# Reading a nanobody interface on HigB

The nanobody in this exercise covers a helical face of the mRNA interferase HigB from Bacteroidota. At one end of that face, arginines and a glutamate lie among small nonpolar patches. The middle offers an asparagine and an aspartate for hydrogen bonding, and the other end presents a phenylalanine beside two lysines.

Target sequence: MRVHLIKRQTVEDFAIQYPGSRASLNDWLGKLKFADWDEPSDIKRTYNAVDVLGRNSNRVIFDIAGNNYRMICKYAFGANQVHLFVCWIGTHAEYDKICKAGSQYSINIY

Starting nanobody: EVQLVESGGGVVQPGGSLRLSCAASGFTFSTAVLYWYRQAAGIERELIASILTDGSKAYVDSVKGRFTISRDNSENTMYLQMNSLRAEDTGLYYCAADEFRGGTVSDYWGQGTLVTVSS

Backbone model:
Amino acid sequence: MRVHLIKRQTVEDFAIQYPGSRASLNDWLGKLKFADWDEPSDIKRTYNAVDVLGRNSNRVIFDIAGNNYRMICKYAFGANQVHLFVCWIGTHAEYDKICKAGSQYSINIY
Amino acid sequence: EVQLVESGGGVVQPGGSLRLSCAASGFTFSTAVLYWYRQAAGIERELIASILTDGSKAYVDSVKGRFTISRDNSENTMYLQMNSLRAEDTGLYYCAADEFRGGTVSDYWGQGTLVTVSS
């Protein structure tokens, strides 16, 4: 199934605020165009460095610009397409604080 | 002004080879994600290959192993080497680029170059 991003504008807004992320986020969007996912394990076929979270959270963590940024998304497998929701993007240090609080499973600021 | 200009299309026999070029100007080529699309008559335009800013490449299954995408950032040019061509590869080939510019990803398109594979 093809992947529909909600919202591309959220990714673009972050790239404005953090210019060093622009090339990596552009690459991330480019990879998503070739995504064909039927199940959560297929995400790793599109993105090498991902963490697919458990606990029925439907969440995945992407590395952006190596160790500089993280993106937390929530996925939903529909009948015809996968919906991918951007829940949070930020620095690796901010991500570490989210994980210490256990919030990676629930955070959604968008 | 942004320009993408394809060249290298033509008529070839099945099993033949072509090399397409896409000359780019008016944007920051080195930070753009680059694509080749093709469109056969009566079919929607199909994404067939991509090359990322880090040089990573992707292909659809129908061209994998036969086509090679590449980029030369010093010449602002993208290439598609097409080998072992088949009749079903006939179509109009477009280069495209996505660039972060002015707070959005801007999509740029060429006019296309025609590839005809016929006996």

Every structure and outcome here comes from computed predictions of the interface, not from measurement. Residues are numbered sequentially along each chain, without an antibody numbering scheme. Each round makes one change to the current lead, the best design so far, and is judged against it.

## Round 1: G103P

Problem. If G103P is made in CDR3, would you expect a stronger or weaker binder?

Solution. Much weaker, by prediction. G103 only grazes the target's Q9, E12 and I16, yet with proline there is no reliably placed complex. Since so little direct contact is at stake, the likely cause is that proline's ring restricts the shape of the loop. The starting design remains the current lead.

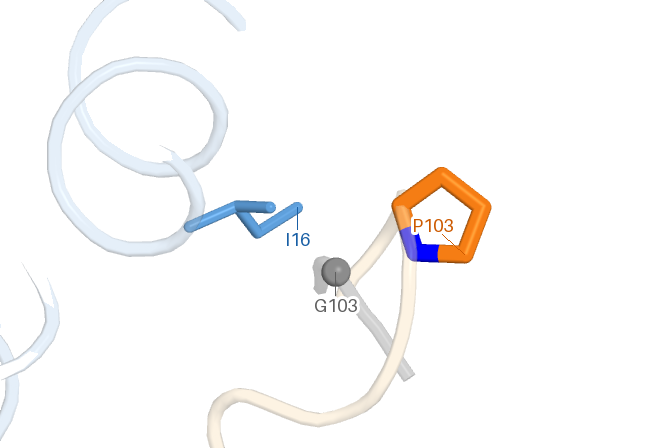
G103P beside target I16, with the old side chain in gray, the new one in orange and the target in blue. These views use one predicted model apiece and draw its polar contacts as dashes; the text goes by what most predictions agree on, which may be fewer bonds.

## Round 2: Y35H

Problem. Does Y35H, in CDR1, reduce the binder's predicted affinity?

Solution. Yes, predicted affinity decreases. Both rings rest against the target's K33, so the contact itself survives. The smaller, more polar histidine may cover the lysine's hydrocarbon stem less well. Y35 stays.

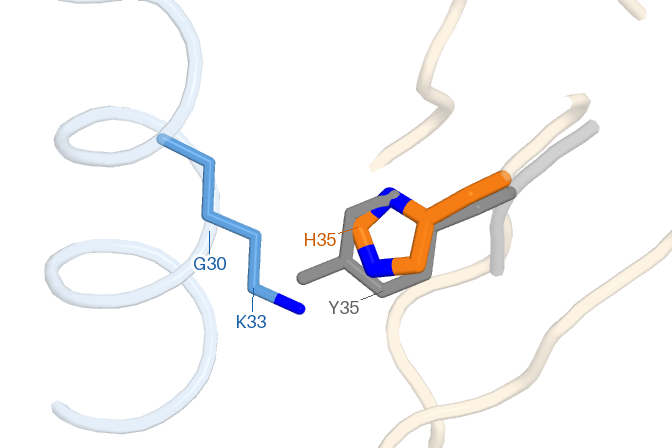
Y35H with target residues G30 and K33.

## Round 3: T53E

Problem. If we make T53E in CDR2, do we lose predicted affinity?

Solution. Yes, it is predicted to fall sharply. T53 sits against the target's D27 and hydrogen-bonds to it through both backbone and side chain. Glutamate replaces a hydroxyl donor with a negative charge that would probably repel D27, and no dependable binding arrangement emerges. T53 is retained.

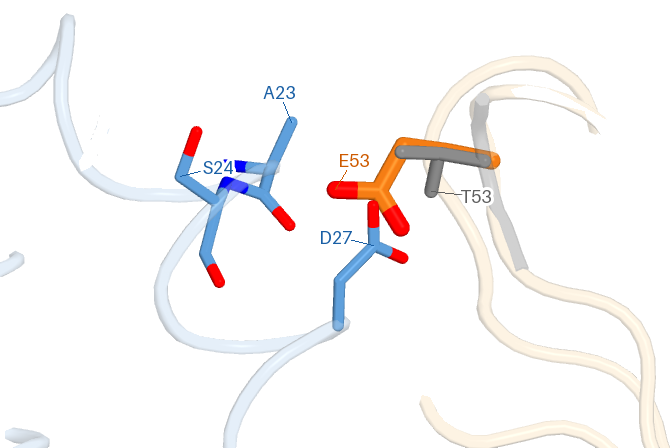
T53E laid onto the earlier design's pose, near target A23, S24 and D27.

## Round 4: D98Q

Problem. Is the effect of D98Q, in CDR3, on modelled affinity positive, negative or null?

Solution. About null. D98 forms a salt bridge with the target's K33 and a backbone hydrogen bond to its N26. Glutamine loses the bridge, keeps the backbone bond and adds hydrogen bonds to the backbone and side chain of N26. The gains may offset the loss, and the current lead keeps D98.

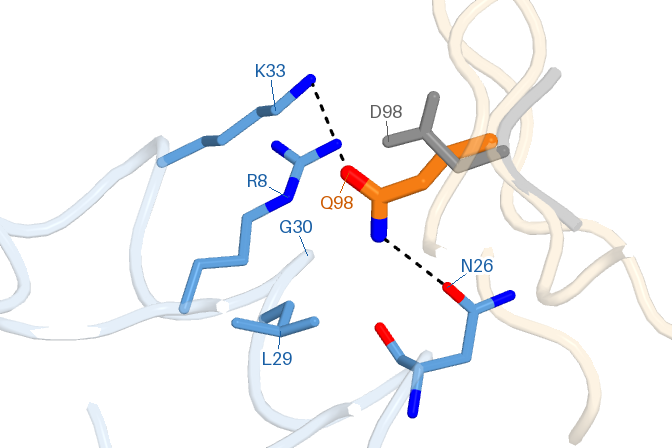
D98Q among target residues R8, N26, L29, G30 and K33.

## Round 5: T53R

Problem. Would you expect T53R, in CDR2, to give a stronger or weaker binder?

Solution. Far weaker, the prediction says. A positive charge might seem a good partner for the target's D27, but the variant cannot be placed on HigB with any certainty. With long side chains of both charges faring badly, the position appears to depend on threonine's compact shape and short-range hydrogen bond. T53 stays.

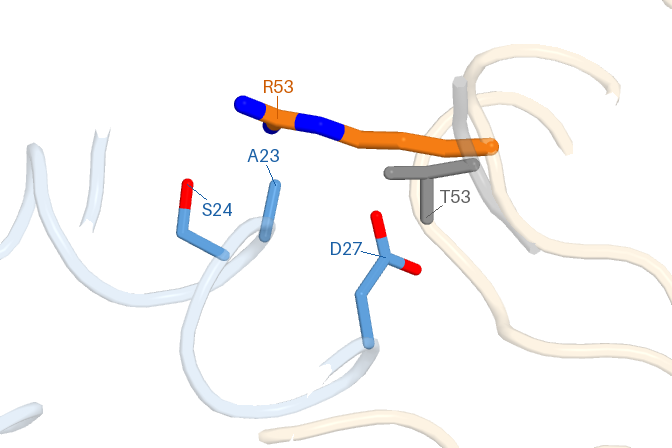
T53R superimposed on the earlier design's pose, with target A23, S24 and D27.

## Round 6: V105I

Problem. Does V105I, in CDR3, reduce computed affinity for the target?

Solution. No, computed affinity increases. V105 lies against the target's R8 and makes a backbone hydrogen bond to E12. Isoleucine keeps both, adds a backbone bond to R8 and extends its packing to the target's E12 and L29. The extra carbon plausibly fills spare room while preserving valine's branched shape. V105I joins the current lead.

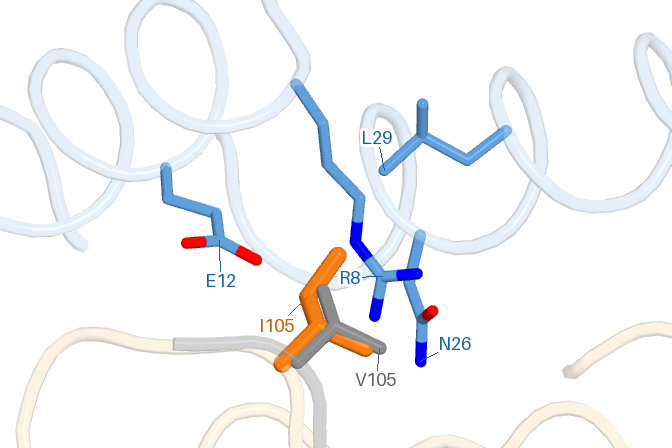
V105I with target residues R8, E12, N26 and L29.

## Round 7: S50Y

Problem. If we make S50Y in CDR2, do we lose modelled affinity?

Solution. No, it is roughly kept in the model. S50 touches the target's F34, and tyrosine reaches G30 and K31 as well. Meanwhile the binder's L52 loses contact with G30, so the ring may partly be taking over surface that was already covered. The current lead retains S50.

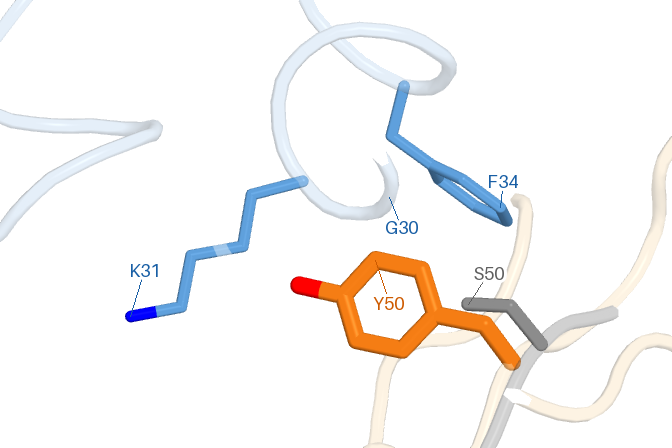
S50Y beside target G30, K31 and F34.

## Round 8: T104G

Problem. Is the predicted effect of T104G, in CDR3, on affinity positive, negative or null?

Solution. Positive. The contacts do not explain this: threonine's hydrogen bond to the target's E12 disappears, and glycine merely brushes E12 and I16. The binder's I105 also loses its backbone bond to E12, and its L52 loses contact with target G30. Removing a branched side chain may let the loop settle more comfortably. T104G is carried forward alongside V105I.

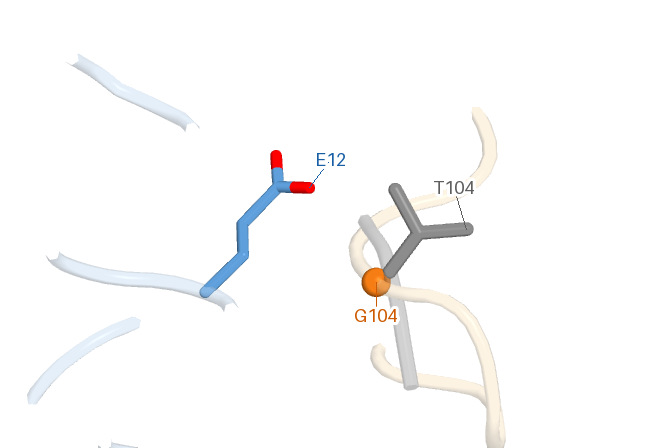
T104G next to target E12.

## Round 9: F100Q

Problem. If F100Q is made in CDR3, would you predict a stronger or weaker binder?

Solution. Much weaker, as modelled. F100 nestles against the target's E12, A15 and R22, where its ring can cover the alanine and the carbon stems of the charged residues. The glutamine variant yields no trustworthy pose, which suggests that a flexible amide cannot replace this broad nonpolar anchor. F100 stays.

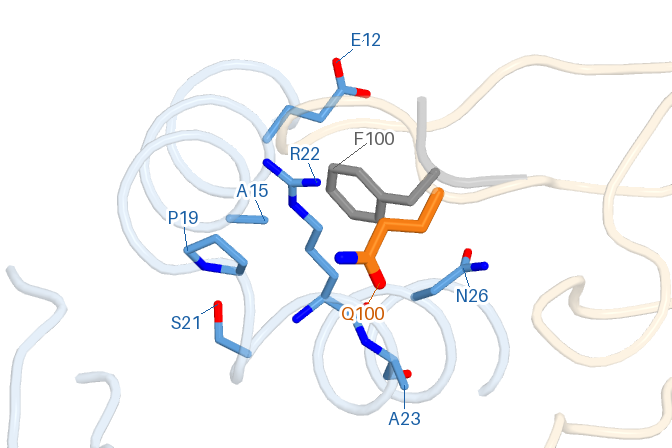
F100Q laid onto the earlier design's pose, among target residues including E12, A15, R22 and N26.

## Round 10: A58L

Problem. Does A58L, in CDR2, reduce the binder's predicted affinity?

Solution. No, predicted affinity rises. Alanine reaches only the target's F34, whereas leucine spans both F34 and K31. A longer nonpolar side chain probably suits the patch formed by the aromatic ring and the lysine stem. The binder's I105 also regains its backbone hydrogen bond to target E12. The current lead now carries A58L, T104G and V105I.

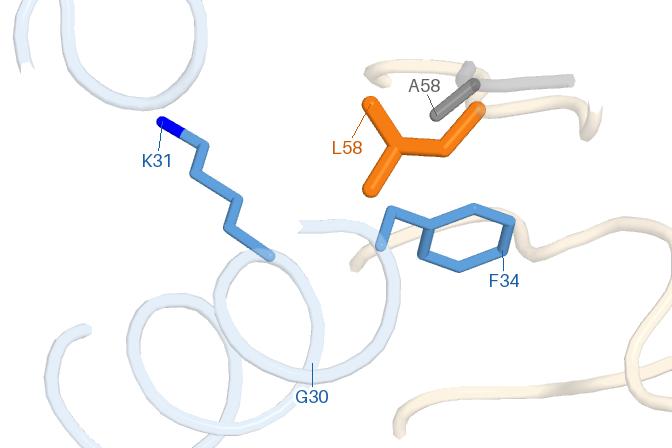
A58L with target residues G30, K31 and F34.

## Round 11: G104K

Problem. If we make G104K in CDR3, do we lose computed affinity?

Solution. No, computed affinity holds about level. Lysine leans on the target's E12, which glycine hardly reaches, but forms no salt bridge with it. Since a long side chain is tolerated, the earlier gain may owe more to removing threonine's branching near the backbone than to small size. G104 stays.

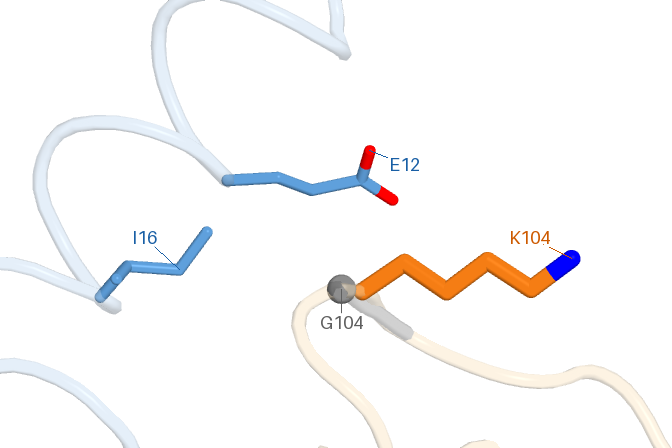
G104K near target E12 and I16.

## Round 12: S50R

Problem. Is the effect of S50R, in CDR2, on predicted affinity positive, negative or null?

Solution. Strongly negative. Arginine gives up serine's contact with the target's F34 and only skims G30 and K31. Its binder neighbors lose packing too: Y35 with target G30, L47 with K33 and L58 with K31. New contacts from the binder's T31, Y35 and I105, to N26, F34 and L29 respectively, do not compensate. Because bulky tyrosine is tolerated here, the likelier problem is a positive charge close to the target's lysines. S50 remains.

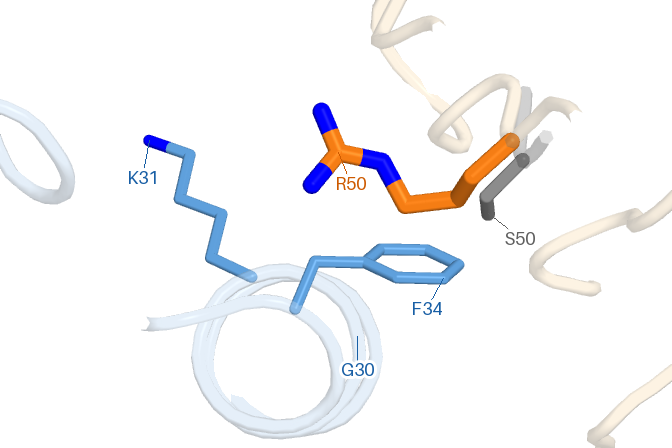
S50R beside target G30, K31 and F34.

## Round 13: F100Y

Problem. Would you expect a stronger or weaker binder from F100Y, in CDR3?

Solution. Weaker, by prediction. Tyrosine still lies against the target's A15 and R22, adds contact with I16 and hydrogen-bonds to the backbone of E12 and I16. However, the ring's packing against E12 is lost, as is the backbone bond from the binder's I105 to E12. Accommodating the hydroxyl may shift an otherwise well-seated ring. The current lead keeps F100.

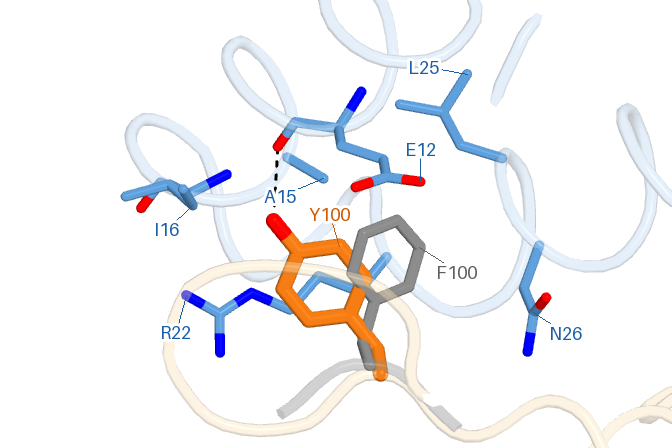
F100Y among target E12, A15, I16, R22, L25 and N26.

## Round 14: S50A

Problem. Does S50A, in CDR2, reduce modelled affinity for the target?

Solution. No, modelled affinity seems steady. Alanine meets the target's F34 just as serine does, so the hydroxyl appears to contribute little. With no clear gain, S50 stays.

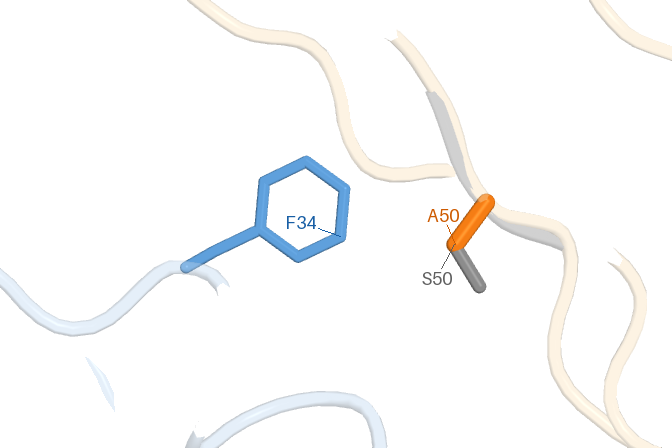
S50A next to target F34.

## Round 15: G103K

Problem. If we make G103K in CDR3, do we lose predicted affinity?

Solution. No, it is predicted to stay about the same. Like glycine, lysine makes only glancing contact with the target's Q9, E12 and I16. The position can therefore accept a side chain, which supports the idea that proline's difficulty lies in its backbone constraint. G103 is retained.

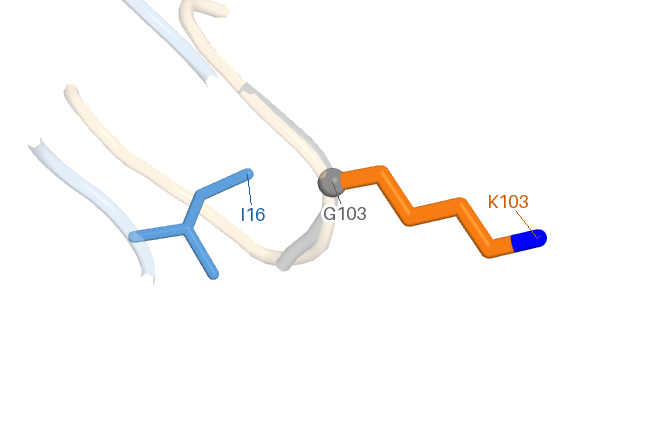
G103K near target I16.

## Round 16: D98N

Problem. Is the computed effect of D98N, in CDR3, on affinity positive, negative or null?

Solution. Essentially null. Asparagine preserves the backbone hydrogen bond to the target's N26 and loses the salt bridge with K33. Unlike glutamine, it adds no bonds in exchange, so the bridge seems to be worth little overall, perhaps because pairing charges means stripping water from them. D98 stays.

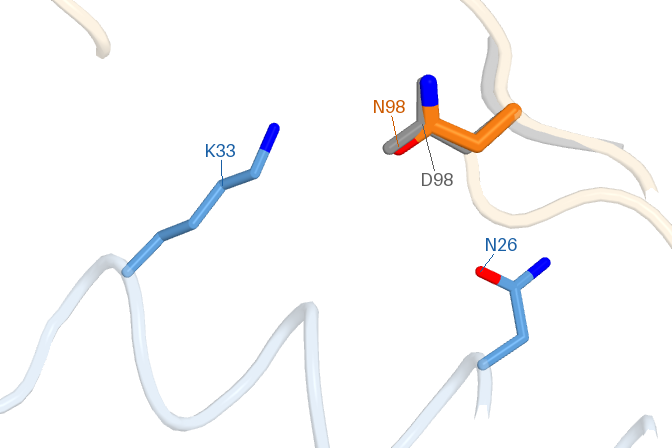
D98N with target residues N26 and K33.

## Round 17: L58D

Problem. If L58D is made in CDR2, would you expect a stronger or weaker binder?

Solution. Far weaker, as predicted. Aspartate still touches the target's F34 but loses leucine's contact with K31 and forms no salt bridge in its place. The binder's L52 regains contact with target G30, without rescuing the design. A carboxylate against a nonpolar ring is probably costly. L58 stays.

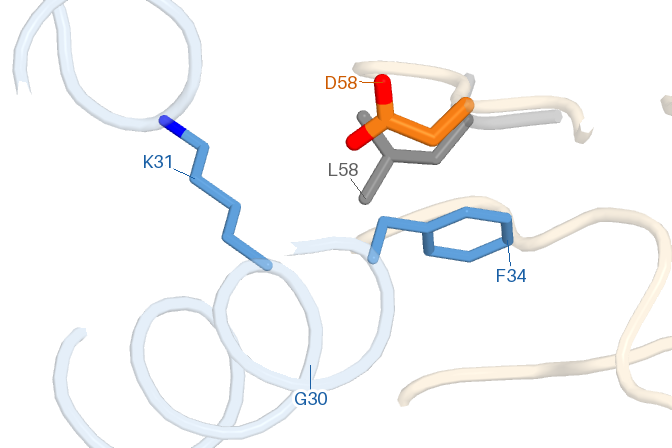
L58D beside target G30, K31 and F34.

## Round 18: L58N

Problem. Does L58N, in CDR2, reduce the binder's computed affinity?

Solution. Yes, computed affinity decreases, though less than with aspartate. Asparagine likewise keeps the target's F34 and loses K31. The binder's L52 recovers its contact with G30, while its I105 loses the backbone bond to E12. The comparison suggests that losing leucine's nonpolar reach is one penalty and adding a negative charge is another. The current lead keeps L58.

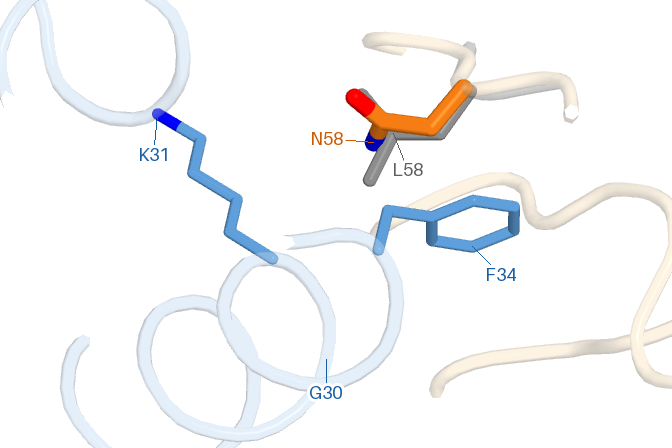
L58N with target residues G30, K31 and F34.

## Round 19: D54E

Problem. If we make D54E in CDR2, do we lose modelled affinity?

Solution. No, modelled affinity is roughly kept. D54 sits close to the target's D27, which is also negative. Glutamate is longer but leaves the same like charges near each other, so any repulsion presumably persists. D54 stays.

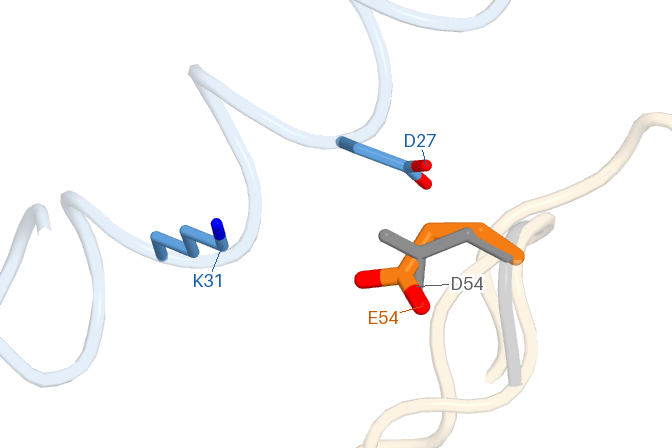
D54E near target D27 and K31.

## What HigB wants from a binder

The best design overall carries A58L, T104G and V105I. It is predicted to bind far better than the starting nanobody, and its interface is modelled with confidence.

Final nanobody: EVQLVESGGGVVQPGGSLRLSCAASGFTFSTAVLYWYRQAAGIERELIASILTDGSKLYVDSVKGRFTISRDNSENTMYLQMNSLRAEDTGLYYCAADEFRGGGISDYWGQGTLVTVSS

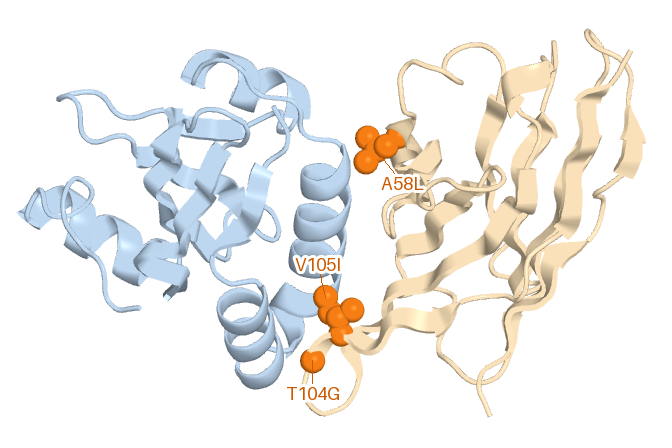
The whole final complex, with the target in pale blue, the binder in pale orange and the side chains that differ from the start as orange spheres.

The predictions favor nonpolar packing at both ends of the helical face, with a compact polar contact between them. At one end, the binder's position 100 does best with phenylalanine against the target's E12, A15 and R22. Nearby, position 105 prefers isoleucine to valine, and in the final model it lies against the target's E12 and N26. In the middle, the binder's T53 supplies hydrogen bonds to target D27. At the other end, leucine at position 58 covers the target's K31 and F34, and tyrosine at position 35 suits K33 better than histidine does. The binder's L47 and V60 also touch F34, and its D107 pairs with target R8, though these positions are untested.

The predictions are more permissive elsewhere on the binder. Position 98 accepts amides that keep its backbone bond, position 50 accepts alanine or tyrosine, and position 54 accepts either acid. Glycine and lysine serve about equally at 103 and 104, with glycine preferred to threonine at 104.

They disfavor proline at 103, long charged side chains at 53, arginine at 50, aspartate or asparagine at 58, and added polarity at 100. On this surface, an extra hydrogen bond or a nearby opposite charge does not by itself improve predicted binding, and the fit of the side chain appears to matter more.